Designing a minibinder against a bacterial prolyl 4-hydroxylase domain protein

A tryptophan, the bulkiest side chain of the site, sits on a helix among valines, a tyrosine and several charged and polar residues. The target is a bacterial protein containing a prolyl 4-hydroxylase alpha subunit Fe(2+) 2OG dioxygenase domain, and the binder has 70 residues. Every complex described here is a model, so the outcomes drawn from them are predicted, not measured.

Target sequence: MRIIKNWLRKDVGIDVRDYLFGCKYEYRSTSTNKSSNTFFISNFNLNTDQTIMWVAERLVKEFDYNIEVMRSYVNLQFTGMDGEWHVDDGDVTCLWMATKSLPKGSGEFETKDKKIKFDFNKLIIFDSQIPHRGMAPKELNTPRMTLAFKTRRA

Starting binder: MAEEILEKLEELVEEKLKSPEDVKEVISLLRKMKDEADPDDVILFIVKVNKKIRNNEELSKAFRKFVKSR

The two are predicted to dock like this:
Amino acid sequence: MRIIKNWLRKDVGIDVRDYLFGCKYEYRSTSTNKSSNTFFISNFNLNTDQTIMWVAERLVKEFDYNIEVMRSYVNLQFTGMDGEWHVDDGDVTCLWMATKSLPKGSGEFETKDKKIKFDFNKLIIFDSQIPHRGMAPKELNTPRMTLAFKTRRA
Amino acid sequence: MAEEILEKLEELVEEKLKSPEDVKEVISLLRKMKDEADPDDVILFIVKVNKKIRNNEELSKAFRKFVKSR
């Protein structure tokens, strides 16, 4: 697991966050096909979304080998919308924490071994096969957005 | 060369963006500087363009249409 704090320049990160708030969301995302907790999702087409395509190009520069970005989407969670334990497809998952930092114990990213504080502009890069989940914020009316990129070695 | 393209992009974003042709010019300039400009500056300009055009269906469609030419 690799953690990059303040991944994007601050002004850029704020503007990407604002772009993500302006997206159209569907209330149909779950961690697995058996999960009962539903949260919001917006799926991106990397062939047509200029903002997300360029963020993906920036992400590629964090690797010293060739990667392909297979998919990108943003999850939006509010209180009660805990993610459940799951693994991802692909080789490496990249999650960018897009909303305001949350207190310890609220909205954390979890693996079986670690709990990672939700902080604005933090990028988490991890093996897609590691079981993980994103916990909901504890604060009412408080959004938790994660921009996801699923990647594989090219 | 990247500085000159960034100056042109700044002008387009601030003063024009009224037709699909303006949007095509923005995309063309971004492609020219893809490997030379700071990626963070490129993302910033893209977000500024989206803010100005997101409520204009014709311009938004034109902006999406040209991502594929790499």

1. What does N50→L, in the binder's third helix, do to the starting design? Result: The variant is expected to be a weaker binder. A polar amide becomes a hydrophobic side chain, but neither design docks reliably, so contacts cannot explain the loss.

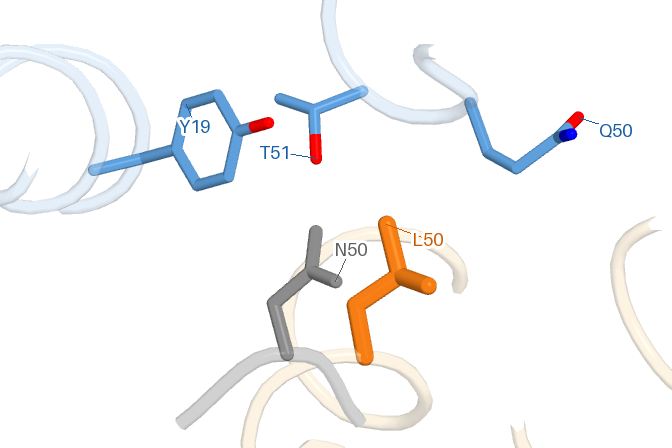
N50→L, with the old side chain in gray, the new one in orange, and target Y19, Q50 and T51 in blue. Throughout, dashed lines are the polar contacts of just the one model drawn; the text goes by what most predictions agree on, which may be fewer bonds.

2. What about K51→H in helix 3 with V67→I in helix 4? Result: A weaker binder is expected. The binder's placement remains too uncertain to show why, and the starting design stays.

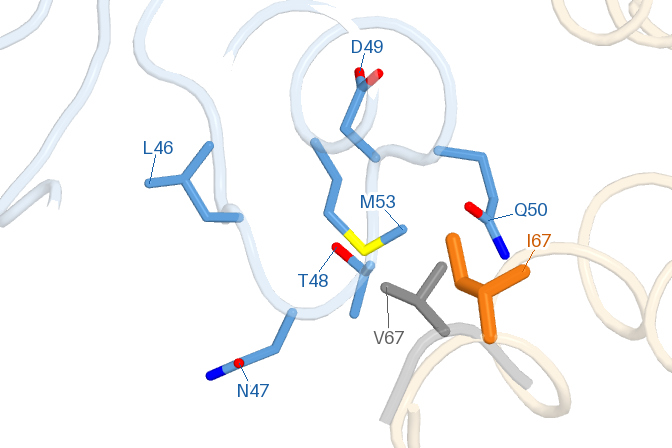
V67→I with target N47, T48, Q50 and M53.

3. How do D40→E and I43→L, both in helix 3, fare? Result: Predicted binding is about the same. Both swaps preserve the side chain's character, no dependable pose emerges, and neither is kept.

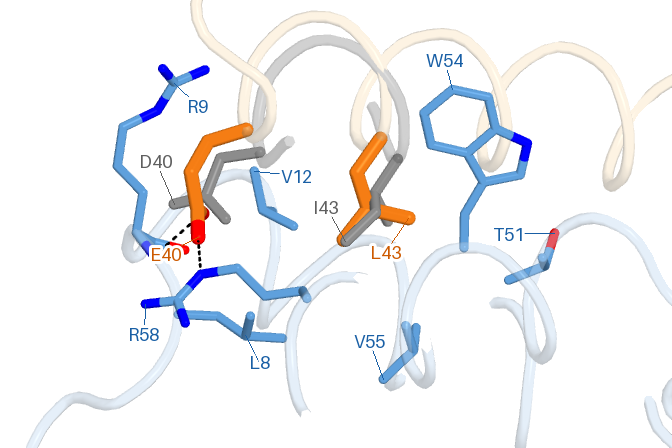
I43→L and D40→E with target R9, V12, W54 and R58.

4. What if I43→L comes with R64→V in helix 4? Result: This is expected to be a stronger binder, and it becomes the best design so far. A defined pose appears, with binder L43 against the target's hydrophobic V12, W54 and V55, and binder V64 against target T48. Since the leucine brought no gain in trial 3, removing the long, charged arginine may matter, though neither mutation is tested alone.

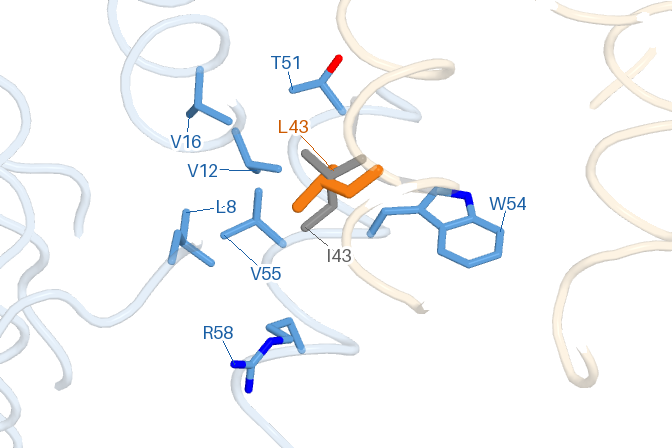
I43→L with target V12, V16, W54 and V55.

5. What follows from L44→I in helix 3? Result: A much stronger binder is expected, and the mutation is kept. Leucine touched target V12 and D15, whereas isoleucine touches only V12. Binder D40 gains a salt bridge to target R9, binder I46 meets target T51, and the backbone of binder P39 hydrogen-bonds to target W54. Some contacts go, including binder K51's salt bridge to target D15. Branching nearer the backbone may let the helix sit more favorably.

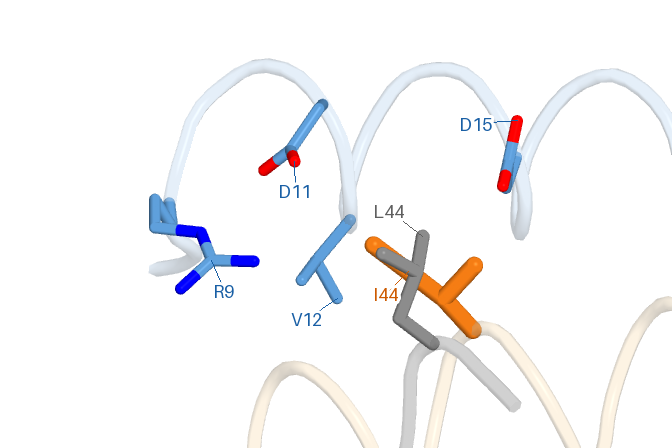
L44→I with target R9, D11, V12 and D15.

6. How does S60→Y in helix 4 affect the design? Result: It is expected to be a much weaker binder. Serine only grazed target T48, while tyrosine lies against target Q50 and M53 and hydrogen-bonds to W54. The binder shifts, and its P39 and D40 lose their bonds to target W54 and R9. Making room for the ring here seems to cost more than it returns.

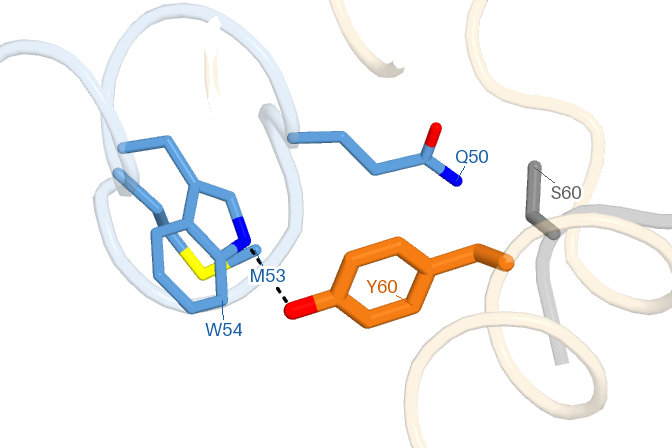
S60→Y with target Q50, M53 and W54, the old binder overlaid on the new pose.

7. What happens with N50→R and K51→M in helix 3, R54→M in the following loop, and V64→A? Result: The prediction is a much weaker binder, with no reliable placement. Previously, binder N50 hydrogen-bonded to target D49 and T51, and binder R54 to the backbone of target Y19 and G22. Binder K51 lay against target D18 and Y19, and binder V64 against target T48 and M53. Methionine cannot donate arginine's hydrogen bonds, but any of these mutations could contribute.

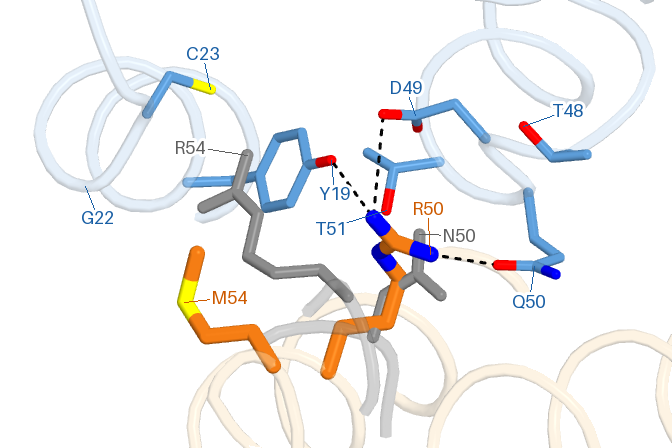
N50→R and R54→M with target Y19, G22, D49 and T51.

8. And D40→A, D41→G and K51→H in helix 3, plus K68→M in helix 4? Result: This too is expected to be a much weaker binder, and it no longer docks convincingly. Both aspartates formed salt bridges to target R9, and binder D40 also to target R58, while binder K68 only brushed target M53. Lost charge pairing and a helix loosened by glycine are plausible causes.

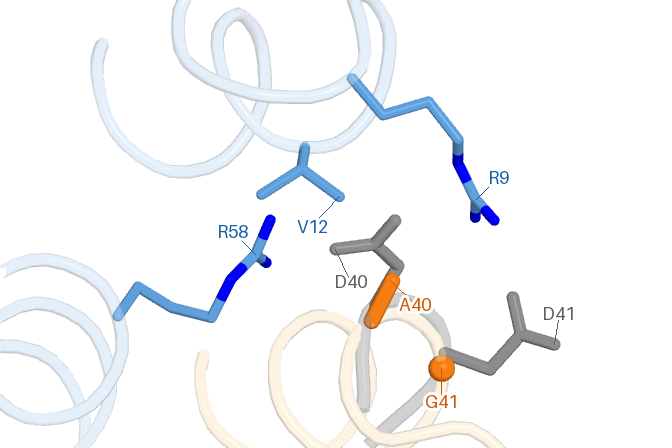
D40→A and D41→G with target R9, V12 and R58, the variant overlaid on the earlier pose.

9. What does pairing R54→Q in the loop with S60→Y do? Result: The pair is expected to make a much weaker binder. Glutamine keeps none of arginine's contacts with target Y19, G22 and C23. Tyrosine again bonds to target W54, the binder moves, and its D40 loses the salt bridge to target R9.

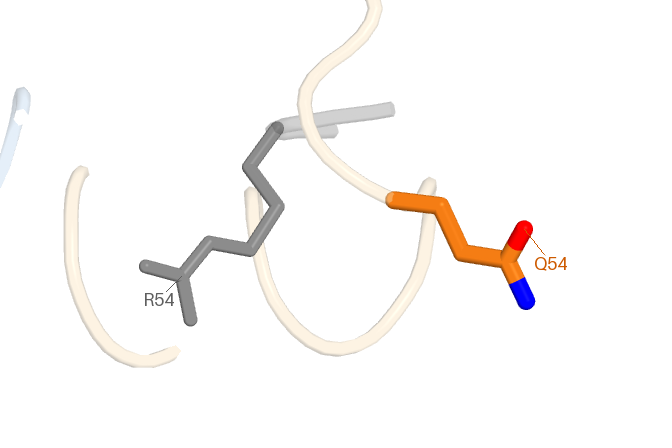
R54→Q, the old binder overlaid on the new pose, with no target residue near enough to draw.

10. How does I44→K fare alongside S60→Y? Result: A weaker binder is expected. Lysine keeps the contact with target V12 and adds salt bridges to D11 and D15, a natural match for this acidic patch. However, tyrosine still bonds to target W54, and the bonds lost in trial 6 go again, which may outweigh the gain.

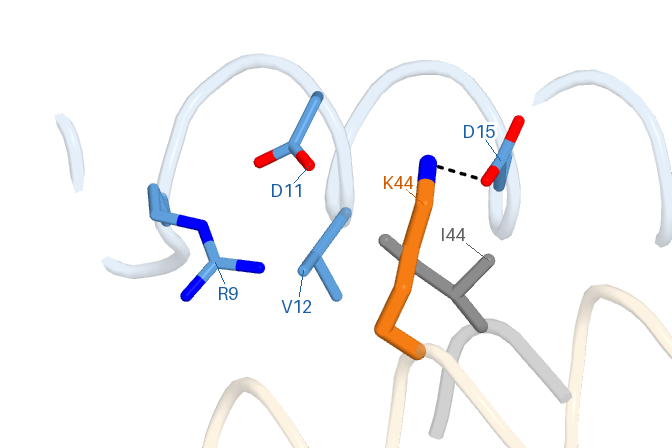
I44→K with target R9, D11, V12 and D15.

11. What comes of V26→A in helix 2 with L43→I, N50→D and V64→R? Result: The variant is expected to be a much weaker binder. Binder D50 still bonds to target T51 but puts a negative charge beside target D49, a likely penalty. Binder I43 keeps its hydrophobic partners, binder R64 loses valine's contact with target M53, and position 26 stays off the interface. Their separate effects are unknown.

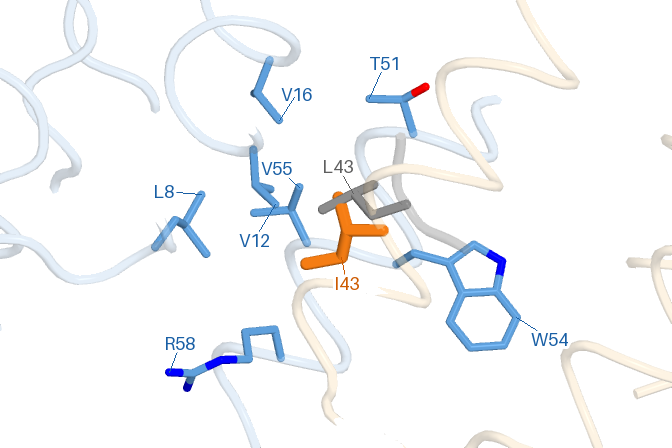
L43→I with target V12, W54, V55 and R58.

12. What if I44→K and S60→Y are joined by V47→A and N50→Q in helix 3? Result: A stronger binder is expected, and all four mutations enter the best design so far. The longer binder Q50 keeps hydrogen bonds to target D49 and T51, adding others to target Y19 and the backbone of target Q50 and T51. Binder A47 still touches target D15 but leaves Y19, perhaps making room for the glutamine. Binder K44 pairs with target D11, although it lies near the positive R9. Binder Y60 now bonds to target T48 and D49 instead of W54, suggesting that its value depends on its neighbors.

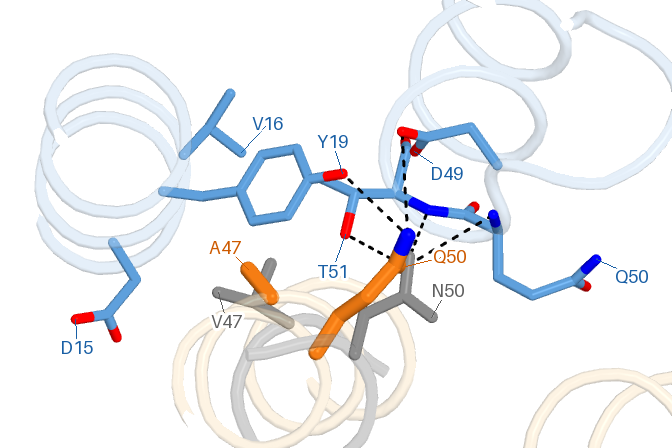
N50→Q and V47→A with target D15, Y19, D49 and T51.

13. What do K44→Y, A47→G and K48→R in helix 3 do, together with R70→Q at the binder's end? Result: They are expected to give a much weaker binder. The lysines' salt bridges to target D11 and D15 vanish, tyrosine rests on target R9, and glycine and arginine hardly reach target D15. Binder position 70 makes only glancing contact either way. The binder shifts, possibly because it has lost its hold on the acidic patch.

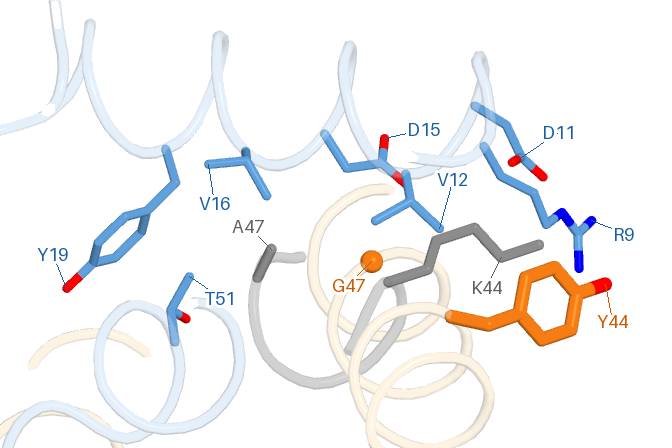
K44→Y and A47→G with target R9, D11, V12 and D15.

14. What is the effect of V64→S alone, in helix 4? Result: The expectation is a much weaker binder. Valine sat against target Q50, while the smaller, polar serine only skims that residue and T48. Binder Q50 also loses its hydrogen bond to target Y19, so valine's nonpolar bulk may steady the wider interface.

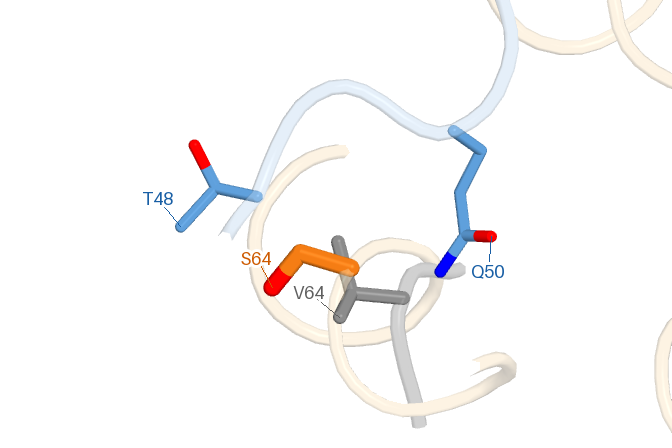
V64→S with target T48 and Q50.

15. How about E10→I in helix 1 with D40→E? Result: This design is expected to be a much weaker binder. Position 10 has no lasting contact before or after. Where aspartate only grazed the target, glutamate lies against target L8, R9 and R58 and forms a salt bridge to R58. Binder K44, however, loses its packing against target D11 and D15. These mixed changes do not clearly explain so large a loss.

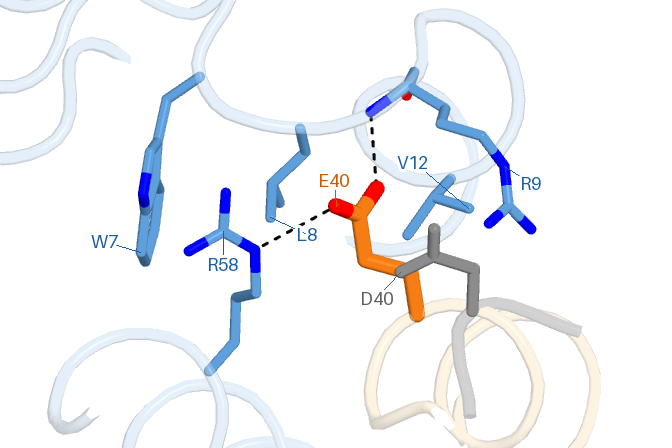
D40→E with target L8, R9, V12 and R58.

16. What if D40→E and R54→Q come with E57→P and Y60→N in helix 4? Result: Again a much weaker binder is expected. Asparagine loses tyrosine's bonds to target T48 and D49, and binder K48 loses its salt bridge to target D15. Binder E40 pairs with target R58, and binder Q54 retains the bonds to the backbone of target Y19 and G22. Proline makes no stable contact but could disturb its helix.

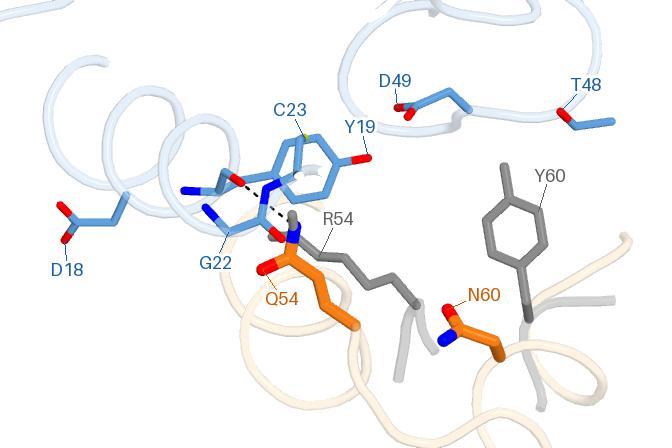
R54→Q and Y60→N with target Y19, G22, T48 and D49.

17. What does R54→Q do by itself? Result: It is expected to make a much weaker binder. Arginine's packing and backbone hydrogen bonds at target Y19 and G22 disappear, and binder Y60 loses a bond to target T48. Glutamine could reach that backbone in trial 16, so the longer, charged arginine probably just holds it more dependably.

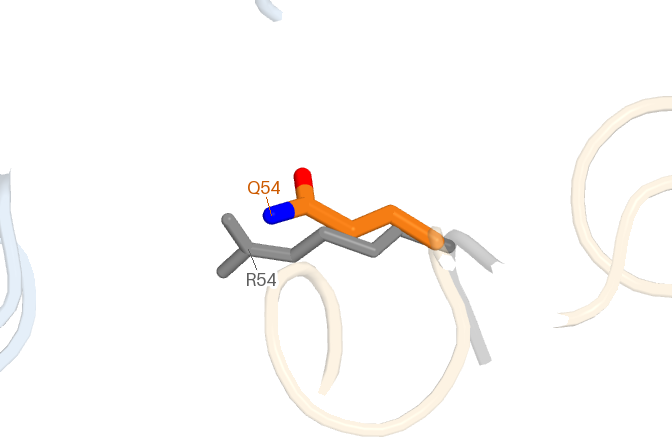
R54→Q, with the old binder superposed on the new pose and no target residue within drawing range.

The best design overall comes from trial 12 and is expected to be a much stronger binder than the start, with a confidently modelled interface. It carries I43→L, L44→K (by way of isoleucine), V47→A, N50→Q, S60→Y and R64→V.

Final binder: MAEEILEKLEELVEEKLKSPEDVKEVISLLRKMKDEADPDDVLKFIAKVQKKIRNNEELYKAFVKFVKSR

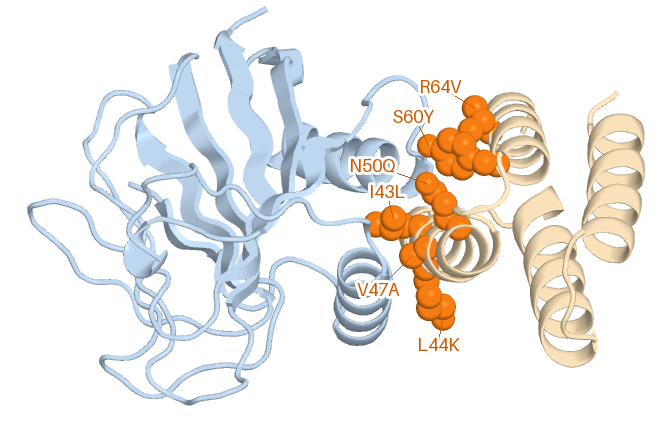
The whole final complex, with the target in pale blue, the binder in pale orange and side chains that differ from the start as orange spheres.

What does this target want from a binder? The predictions favor an interface carried by helix 3, the following loop and helix 4. At its hydrophobic center, binder L43 meets target V12, V16, W54 and V55, with binder V42 and I46 also against the tryptophan. Complementary charges lie alongside: binder D38 and D41 face target R9, and binder K44 and K48 face target D11 and D15. For the polar side, the predictions favor a neutral amide at binder position 50, a small alanine at 47 and a tyrosine at 60 that reaches target T48, though this is supported only as a set with K44. Single mutations give the clearest support to arginine at binder position 54 and valine at 64.

The predictions disfavor shortening binder R54 to glutamine, making V64 small and polar, or adding Y60 where it turns toward target W54. Combinations that strip the binder's salt bridges, put a charge at its position 50, lengthen its D40 in a docked design, or bring glycine or proline into its interface helices also fare poorly. A side chain's new contacts are best weighed against those lost across the rest of the interface.